# Fitting a nanobody to the helix-and-strand edge of an enterococcal esterase

How do you cover exposed hydrocarbon when it is interleaved with charges and polar backbone? That is the problem on this SGNH hydrolase-type esterase domain-containing protein from Enterococcus. The site mixes leucines, an isoleucine and aromatics with several glutamates, and any polar group a binder buries needs a partner to replace water.

Target sequence: MHIYLSGDSLIARHEGYQQPILNHLLKEKDASIKITNTAVPGINSQQFLHQYNKLGPNQNFDYLVVLLGTNDLATHKQISLEQFKININEIITRLLKRYHSQQIILVSPPPVDENKQQFRTNHLVLTYSKILEEECIAYNLKFLSLYQLLSNQEVPVTQLLQGTLDDGLHFGETAYSIFSDALYELFVECKY

Starting nanobody: QVQLVESGGGSVQAGGSLRLSCAASGVTFDLNAMGWFRQAPGKQREFVAAILITDGSTYYADSVKGRFTITRDNAKNTMYLQMDSLKPEDTAVYYCNALRRKSMLSTRNYWGQGTQVTVSS

In silico complex, binder last:
């Protein structure tokens, strides 16, 4: 199985591993998984779209996973909701020229610790995540809400958000394990 | 729990028009979207158009934008696809689709039986 991973720092981070932690955790679940990871720390939807020829998928993949929006919603460098929807729509229609809707998984931003995050609120996370969800519904893509996934664990969200940066955004290995499990479930999901 | 029945397919000359209908029955009150997909012989099923139930927003594949119009009659639980300026490349079986999101990790797709559209040059 060949997986395309892209997005921002949440996809790019190593969290102490010698490769992106998602690459490691997915290969640990299924040794046959091959990964192409083009994630760029700090990237937003507009920058990804402008760099699509470099960062976008350019070969056959079984699944494409894209996490964007975390930097779009940040108040100090914000992409407006209207422009975010336009950018996401354009990214999706470019992907659909080559890939089927059920190969594409959009991942929305995680919950944040508002006591540690200066420029992000959970209201903004949910607002931008709704755009991603609606686009996925419309185009029949797969969708993963990190907010809902991590907020619905028995472990408190603030504990899950304790990564090596401890900045209330970049979550730790336990959250990445939960995230990778949810992704793998989407890769092997039987359609009804 | 949801049954979808397409109608309105047929044969037309290039440049002609057809209107597809999809009637939804069963448990329909919590559907998130309805839409159309198509499959030409030897090809994979591809997205054509969709309408979100919540706000009526419409979405189109680039290949049909400006020629096809999706609408929905809420009172009849029926979705329509008006297809104008038809091209031979539009020849396919057209499938109605409805989508329900059951949970954060679970969505359910419902499909109709398909209706044939044939566009001759």

All structures and outcomes here come from computation, and nothing is measured. Numbering is sequential along each chain, not an antibody scheme. Edited residues belong to the binder and their contact partners to the target. Each candidate is built on, and compared with, the current lead, initially the starting nanobody.

## N97F and N109Y

In CDR3, N97 grazes target N140, and N109 hydrogen-bonds to it. The candidate ranks lower. No reliable binding geometry emerges, perhaps because two rings crowd a spot that suits small amides.

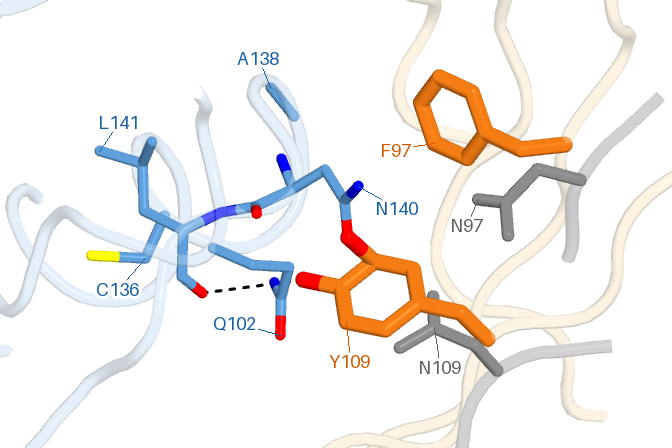
N97F and N109Y near target Q102 and N140, with old side chains gray, new ones orange and target residues blue. These views use one predicted model apiece and draw its polar contacts as dashes; the discussion ignores those that don't recur across predictions.

## N32D and M104A

N32 in CDR1 rests on target I137, while M104 in CDR3 lies against Q148 and L149. The calculation disfavors the pair. The pose becomes uncertain; a charge beside isoleucine could be costly, but neither edit is tested alone.

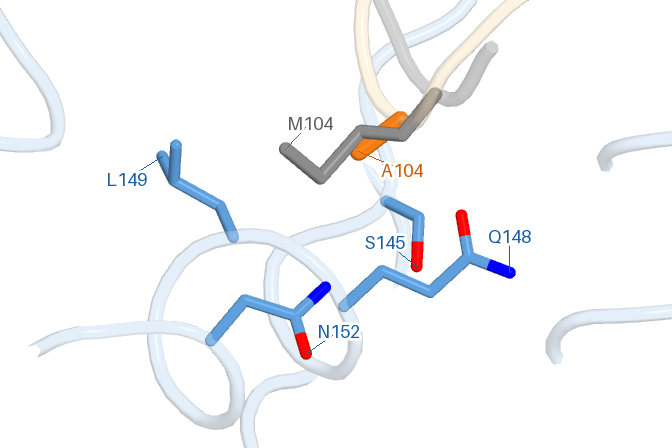
M104A beside target S145, Q148 and L149.

## L52N and M104Y

L52 in CDR2 covers target E134, I137 and A138, and M104 meets Q148 and L149. This candidate scores below the current lead and has no dependable placement. Asparagine may cover the helix poorly, or tyrosine may be too bulky.

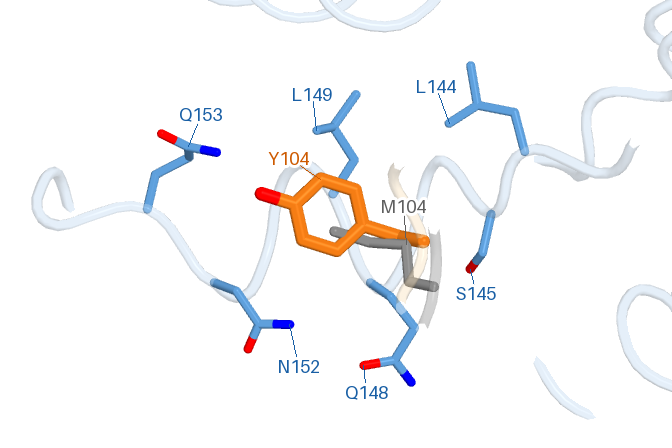
M104Y near target Q148, L149 and N152.

## N32D, A50Y and Y59S

N32 touches target I137. In CDR2, A50 sits against A138, while Y59 hydrogen-bonds to K85 and E135 and leans on E135, A138 and Y139. The combination is expected to hurt. With docking unresolved, both crowding at 50 and lost ring contact at 59 are plausible causes.

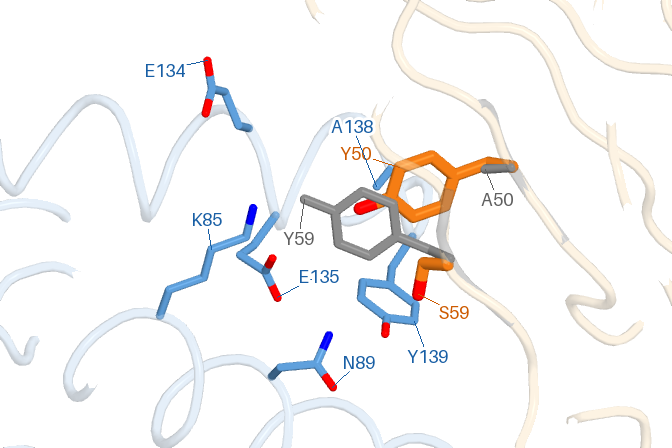
A50Y and Y59S, overlaid on the earlier pose, near target K85, E135, A138 and Y139.

## L52F, L99G and R101M

L52 lies on the target helix around I137. In CDR3, L99 contacts I137 and N140, and R101 rests on F143 and salt-bridges E133. The candidate is predicted to bind more weakly. Its placement is unreliable, possibly because it surrenders both nonpolar cover and a charge pair.

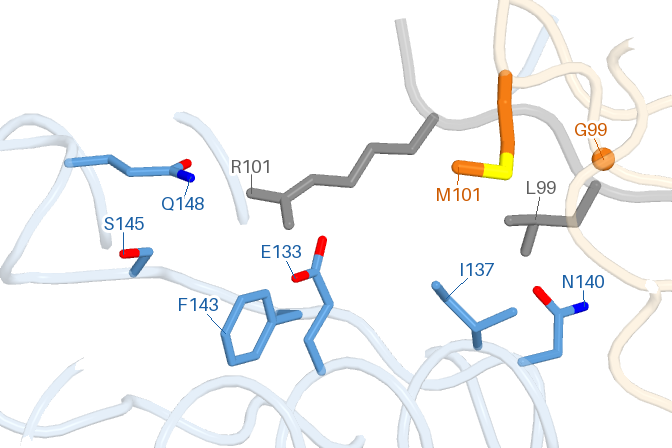
L99G and R101M, overlaid on the earlier pose, near target E133, I137 and F143.

## L99Y, M104A and L105Y

L99 touches target I137 and N140, M104 touches Q148 and L149, and L105, also in CDR3, only skims L144, A182, E185, L186 and E189. The calculation favors this set, which becomes the current lead.

Y105 settles against L144, L149, A182, E185 and L186 and hydrogen-bonds to E185. Tyrosine suits such a patch, offering a ring for the leucines and a hydroxyl for the acid. A104 keeps methionine's partners and adds a backbone-to-backbone hydrogen bond with S145. Y99 retains I137 and hydrogen-bonds to E133.

The pose also shifts: binder N32 leaves I137, and framework F47 meets A138 as A50 and L52 lose it. A closer CDR3 fit probably explains the gain, though no single edit can claim it.

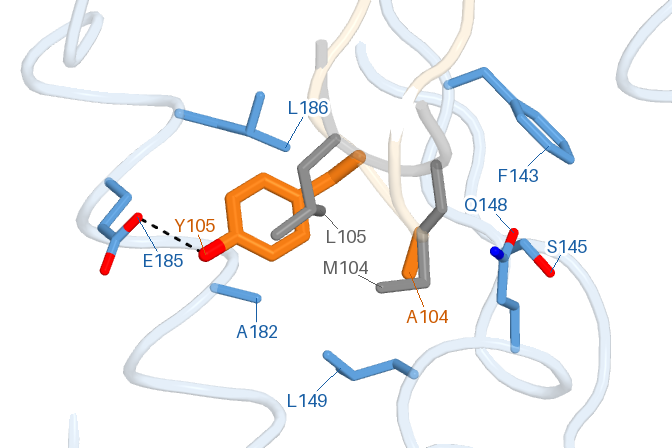
M104A and L105Y among target S145, L149, A182, E185 and L186.

## R101I, S103F and A104L

R101 engages target E133, F143 and now Q148. S103 brushes Q148, and A104 holds the backbone bond to S145. The candidate ranks far lower. No convincing complex forms, suggesting that greasier side chains cannot replace these polar interactions.

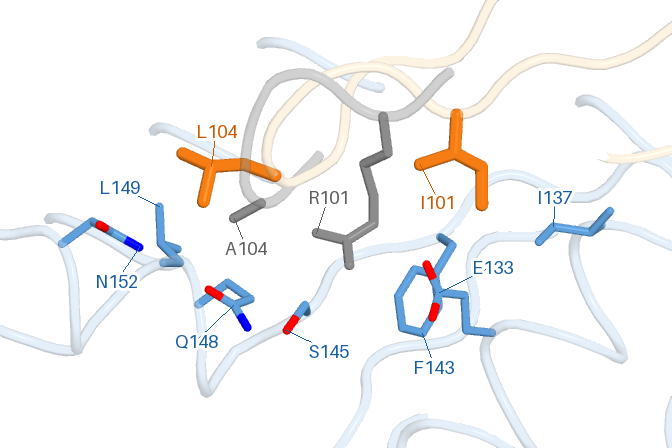
R101I and A104L near target E133, F143, S145 and Q148.

## Y59G and Y105I

In the shifted pose, Y59 touches and hydrogen-bonds to target E134, while Y105 fills the leucine patch. Replacing both is strongly disfavored. The binder has no clear position, plausibly because rings and hydroxyls vanish from both ends of the interface.

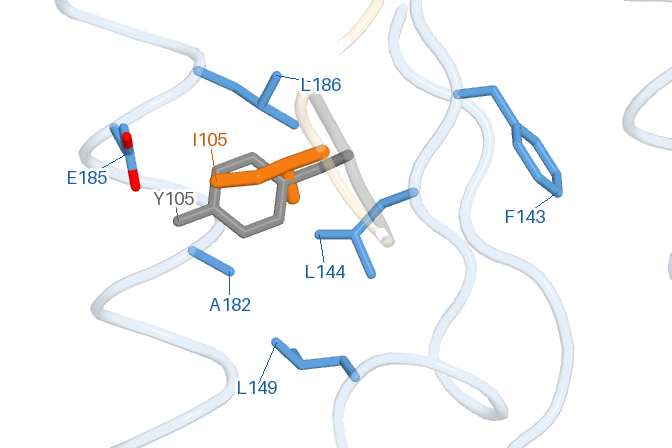
Y105I facing target L144, L149, E185 and L186.

## L52S and S103T

L52 now contacts only target E134, and S103 hardly reaches Q148. The result scores far below the current lead. The pose is uncertain, and such modest contacts do not explain so large a drop.

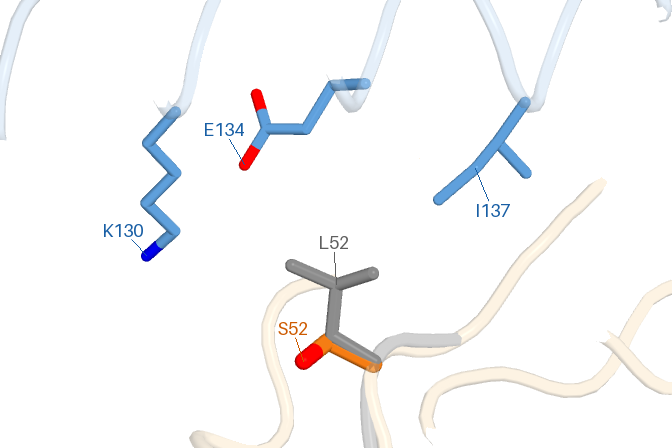
L52S, overlaid on the earlier pose, near target K130, E134 and I137.

## Y59H and A104M

Y59 bonds to target E134, and A104 sits by S145, Q148 and L149. Much weaker binding is predicted, with no trustworthy pose. The starting design accommodates methionine at 104, so the shifted loop may have less room, or histidine may be a poor substitute at 59.

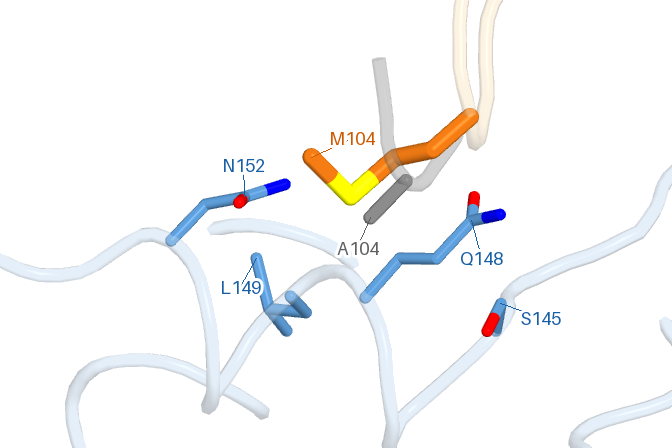
A104M beside target S145, Q148 and L149.

## K102R and T107Q

Within CDR3, K102 has no persistent target contact and T107 just grazes F143. This candidate ranks higher and becomes the current lead. R102 still finds no steady partner, while Q107 lies against K142. Glutamine's longer reach toward the strand is the visible explanation, although an indirect contribution from arginine remains possible.

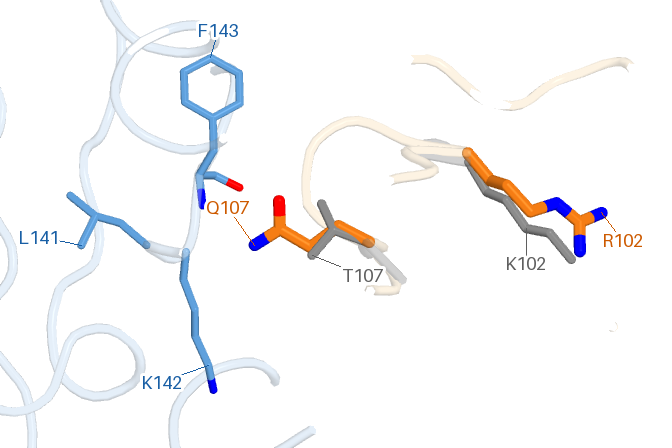
K102R and T107Q, with target L141, K142 and F143.

## A33L and S103R

A33 in CDR1 lightly touches target I137, as S103 does Q148. Enlarging both is expected to hurt badly. The complex is poorly defined; a marginal contact may not mean there is room to grow.

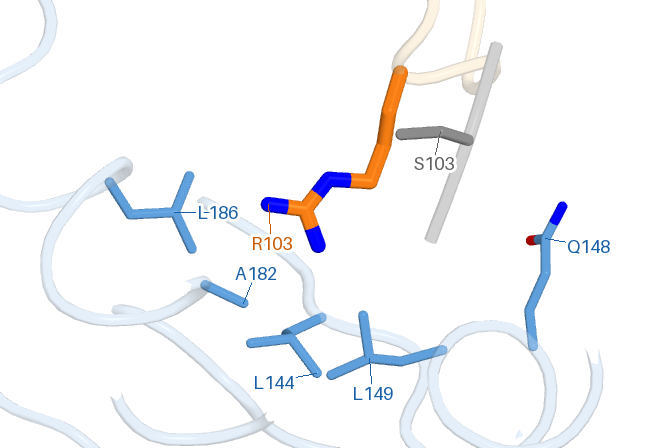
S103R, overlaid on the earlier pose, near target Q148 and L149.

## Y59D and Y105W

Y59 rests on target K85 and E134, and Y105 occupies the leucine patch while bonding to E185. The calculation heavily disfavors the pair and yields no reliable arrangement. Aspartate may be repelled by E134, and tryptophan is larger and lacks tyrosine's hydroxyl.

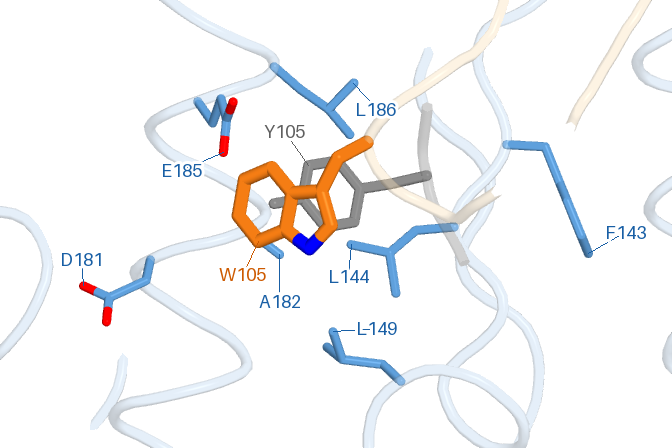
Y105W among target L144, L149, E185 and L186.

## A33G and D55N

A33 skims target I137. D55 in CDR2, which began close to the like-charged E134, now salt-bridges K130. The candidate is predicted to bind much more tightly and takes over as the current lead.

N55 hydrogen-bonds to E134, while G33 still only brushes I137. Binder N32 regains I137, A50 regains A138, and F47 moves from A138 to Y139. Hydrogen bonds from Y99 to E133 and from N109 to N140 disappear. Removing a negative charge near glutamates, perhaps helped by the room glycine leaves, seems to let the binder reseat on the helix.

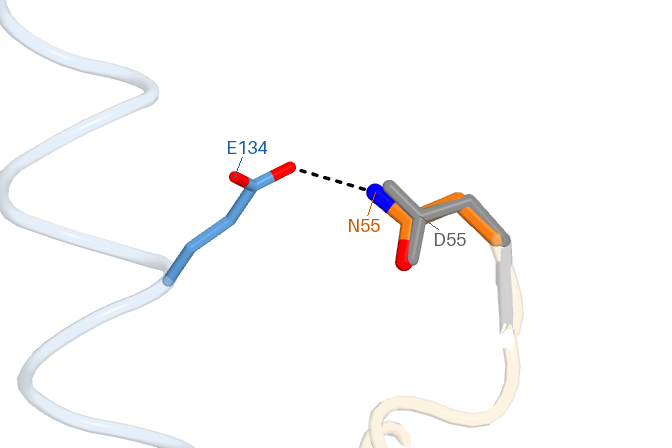
D55N beside target E134, with the earlier binder overlaid on the candidate's pose.

## Y99G, S103T and Q107V

Y99 now covers target C136, I137 and N140 and hydrogen-bonds to the L141 backbone. S103 brushes Q148, while Q107 touches K142 and bonds to the F143 backbone. This set ranks far lower.

None of the replacements holds a steady contact. Binder N109 recovers its bond to N140, but the unedited R101 loses contacts with E133, F143 and Q148, suggesting that CDR3 residues support one another's placement.

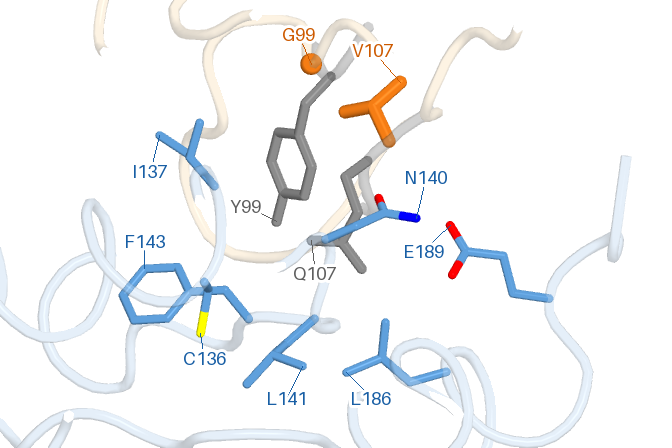
Y99G and Q107V near target I137, L141 and F143.

## Y59I and R101Y

Y59 lies against target K85, A138 and Y139. R101 salt-bridges E133, rests on F143 and hydrogen-bonds to Q148. The candidate scores well below the current lead, and its docking is uncertain. Tyrosine cannot supply arginine's charge, and isoleucine may fit less well than a flat ring.

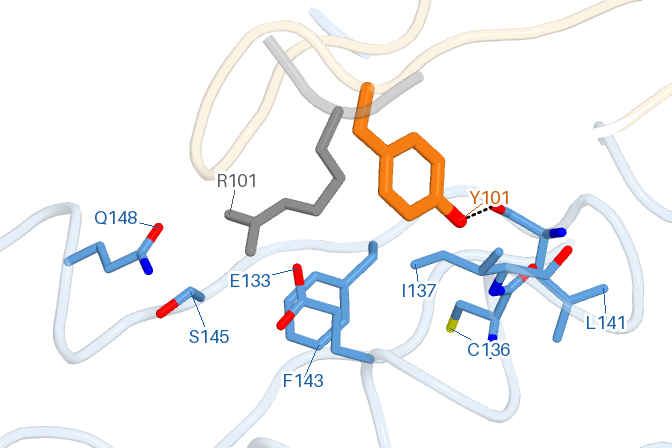
R101Y near target E133, F143 and Q148.

## Y59G and Y99F

Y59 covers target K85, A138 and Y139, and Y99 bridges the helix and the L141 backbone. A large loss of affinity is predicted, without a dependable pose. Phenylalanine lacks the hydroxyl for that backbone bond, but deleting the side chain at 59 could equally be responsible.

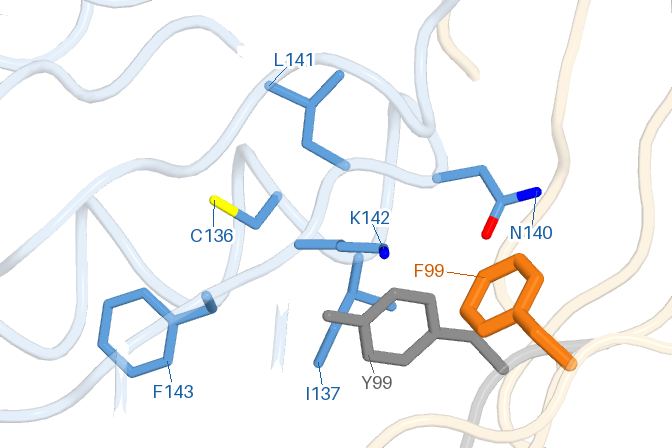
Y99F near target C136, I137, N140 and L141.

## N55R, Y99N and R101Q

N55 bonds to target E134, Y99 spans C136 to L141, and R101 holds E133, F143 and Q148. The calculation strongly disfavors the trio.

R55 salt-bridges E134 and N99 bonds to the I137 backbone, but Q101 only grazes E133 and F143. Binder Q107 loses K142 and F143, and N109 swaps Q102 for N140. The new salt bridge apparently cannot repay the loosening of CDR3.

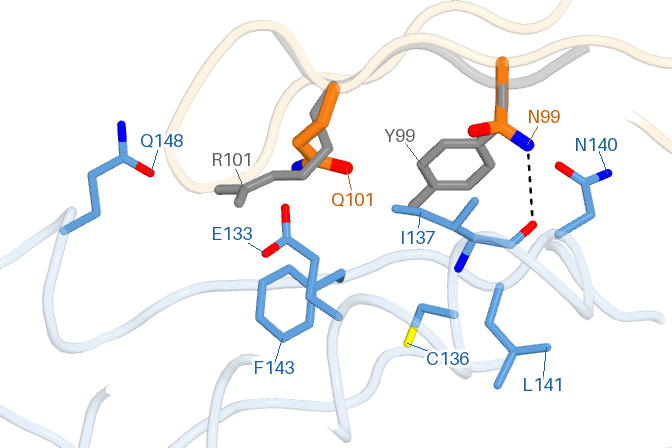
Y99N and R101Q near target E133, I137, L141 and F143.

## What this target wants from a binder

The best design carries A33G, D55N, L99Y, K102R, M104A, L105Y and T107Q. It ranks far above the start, with a confidently predicted interface.

Final sequence: QVQLVESGGGSVQAGGSLRLSCAASGVTFDLNGMGWFRQAPGKQREFVAAILITNGSTYYADSVKGRFTITRDNAKNTMYLQMDSLKPEDTAVYYCNAYRRRSAYSQRNYWGQGTQVTVSS

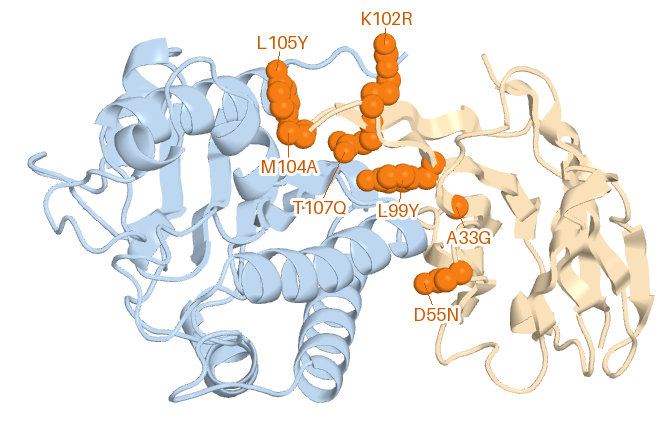
The final complex, with the target pale blue, the binder pale orange and side chains that differ from the start as orange spheres.

The predictions favor a CDR3 that combines surface cover with hydrogen bonding. That means tyrosine at 99 for target I137 and the L141 backbone, arginine at 101 for E133 and F143, and tyrosine at 105 for the leucine patch and E185. A small alanine at 104 accompanies backbone pairing with S145, and glutamine at 107 reaches the strand at K142 and F143.

Along the target's helix, they favor nonpolar cover from binder A50, L52 and Y59, a neutral amide at 55 facing E134, and a minimal residue at 33. Framework F37 and F47 meet target N140 and Y139.

Disfavored combinations add bulk at binder 33, 50, 103 or 104, put acids at 32 or 59, or replace R101 or the interface tyrosines. Because every candidate changes several residues, these preferences are inferences from combinations, and they still need testing by experiment.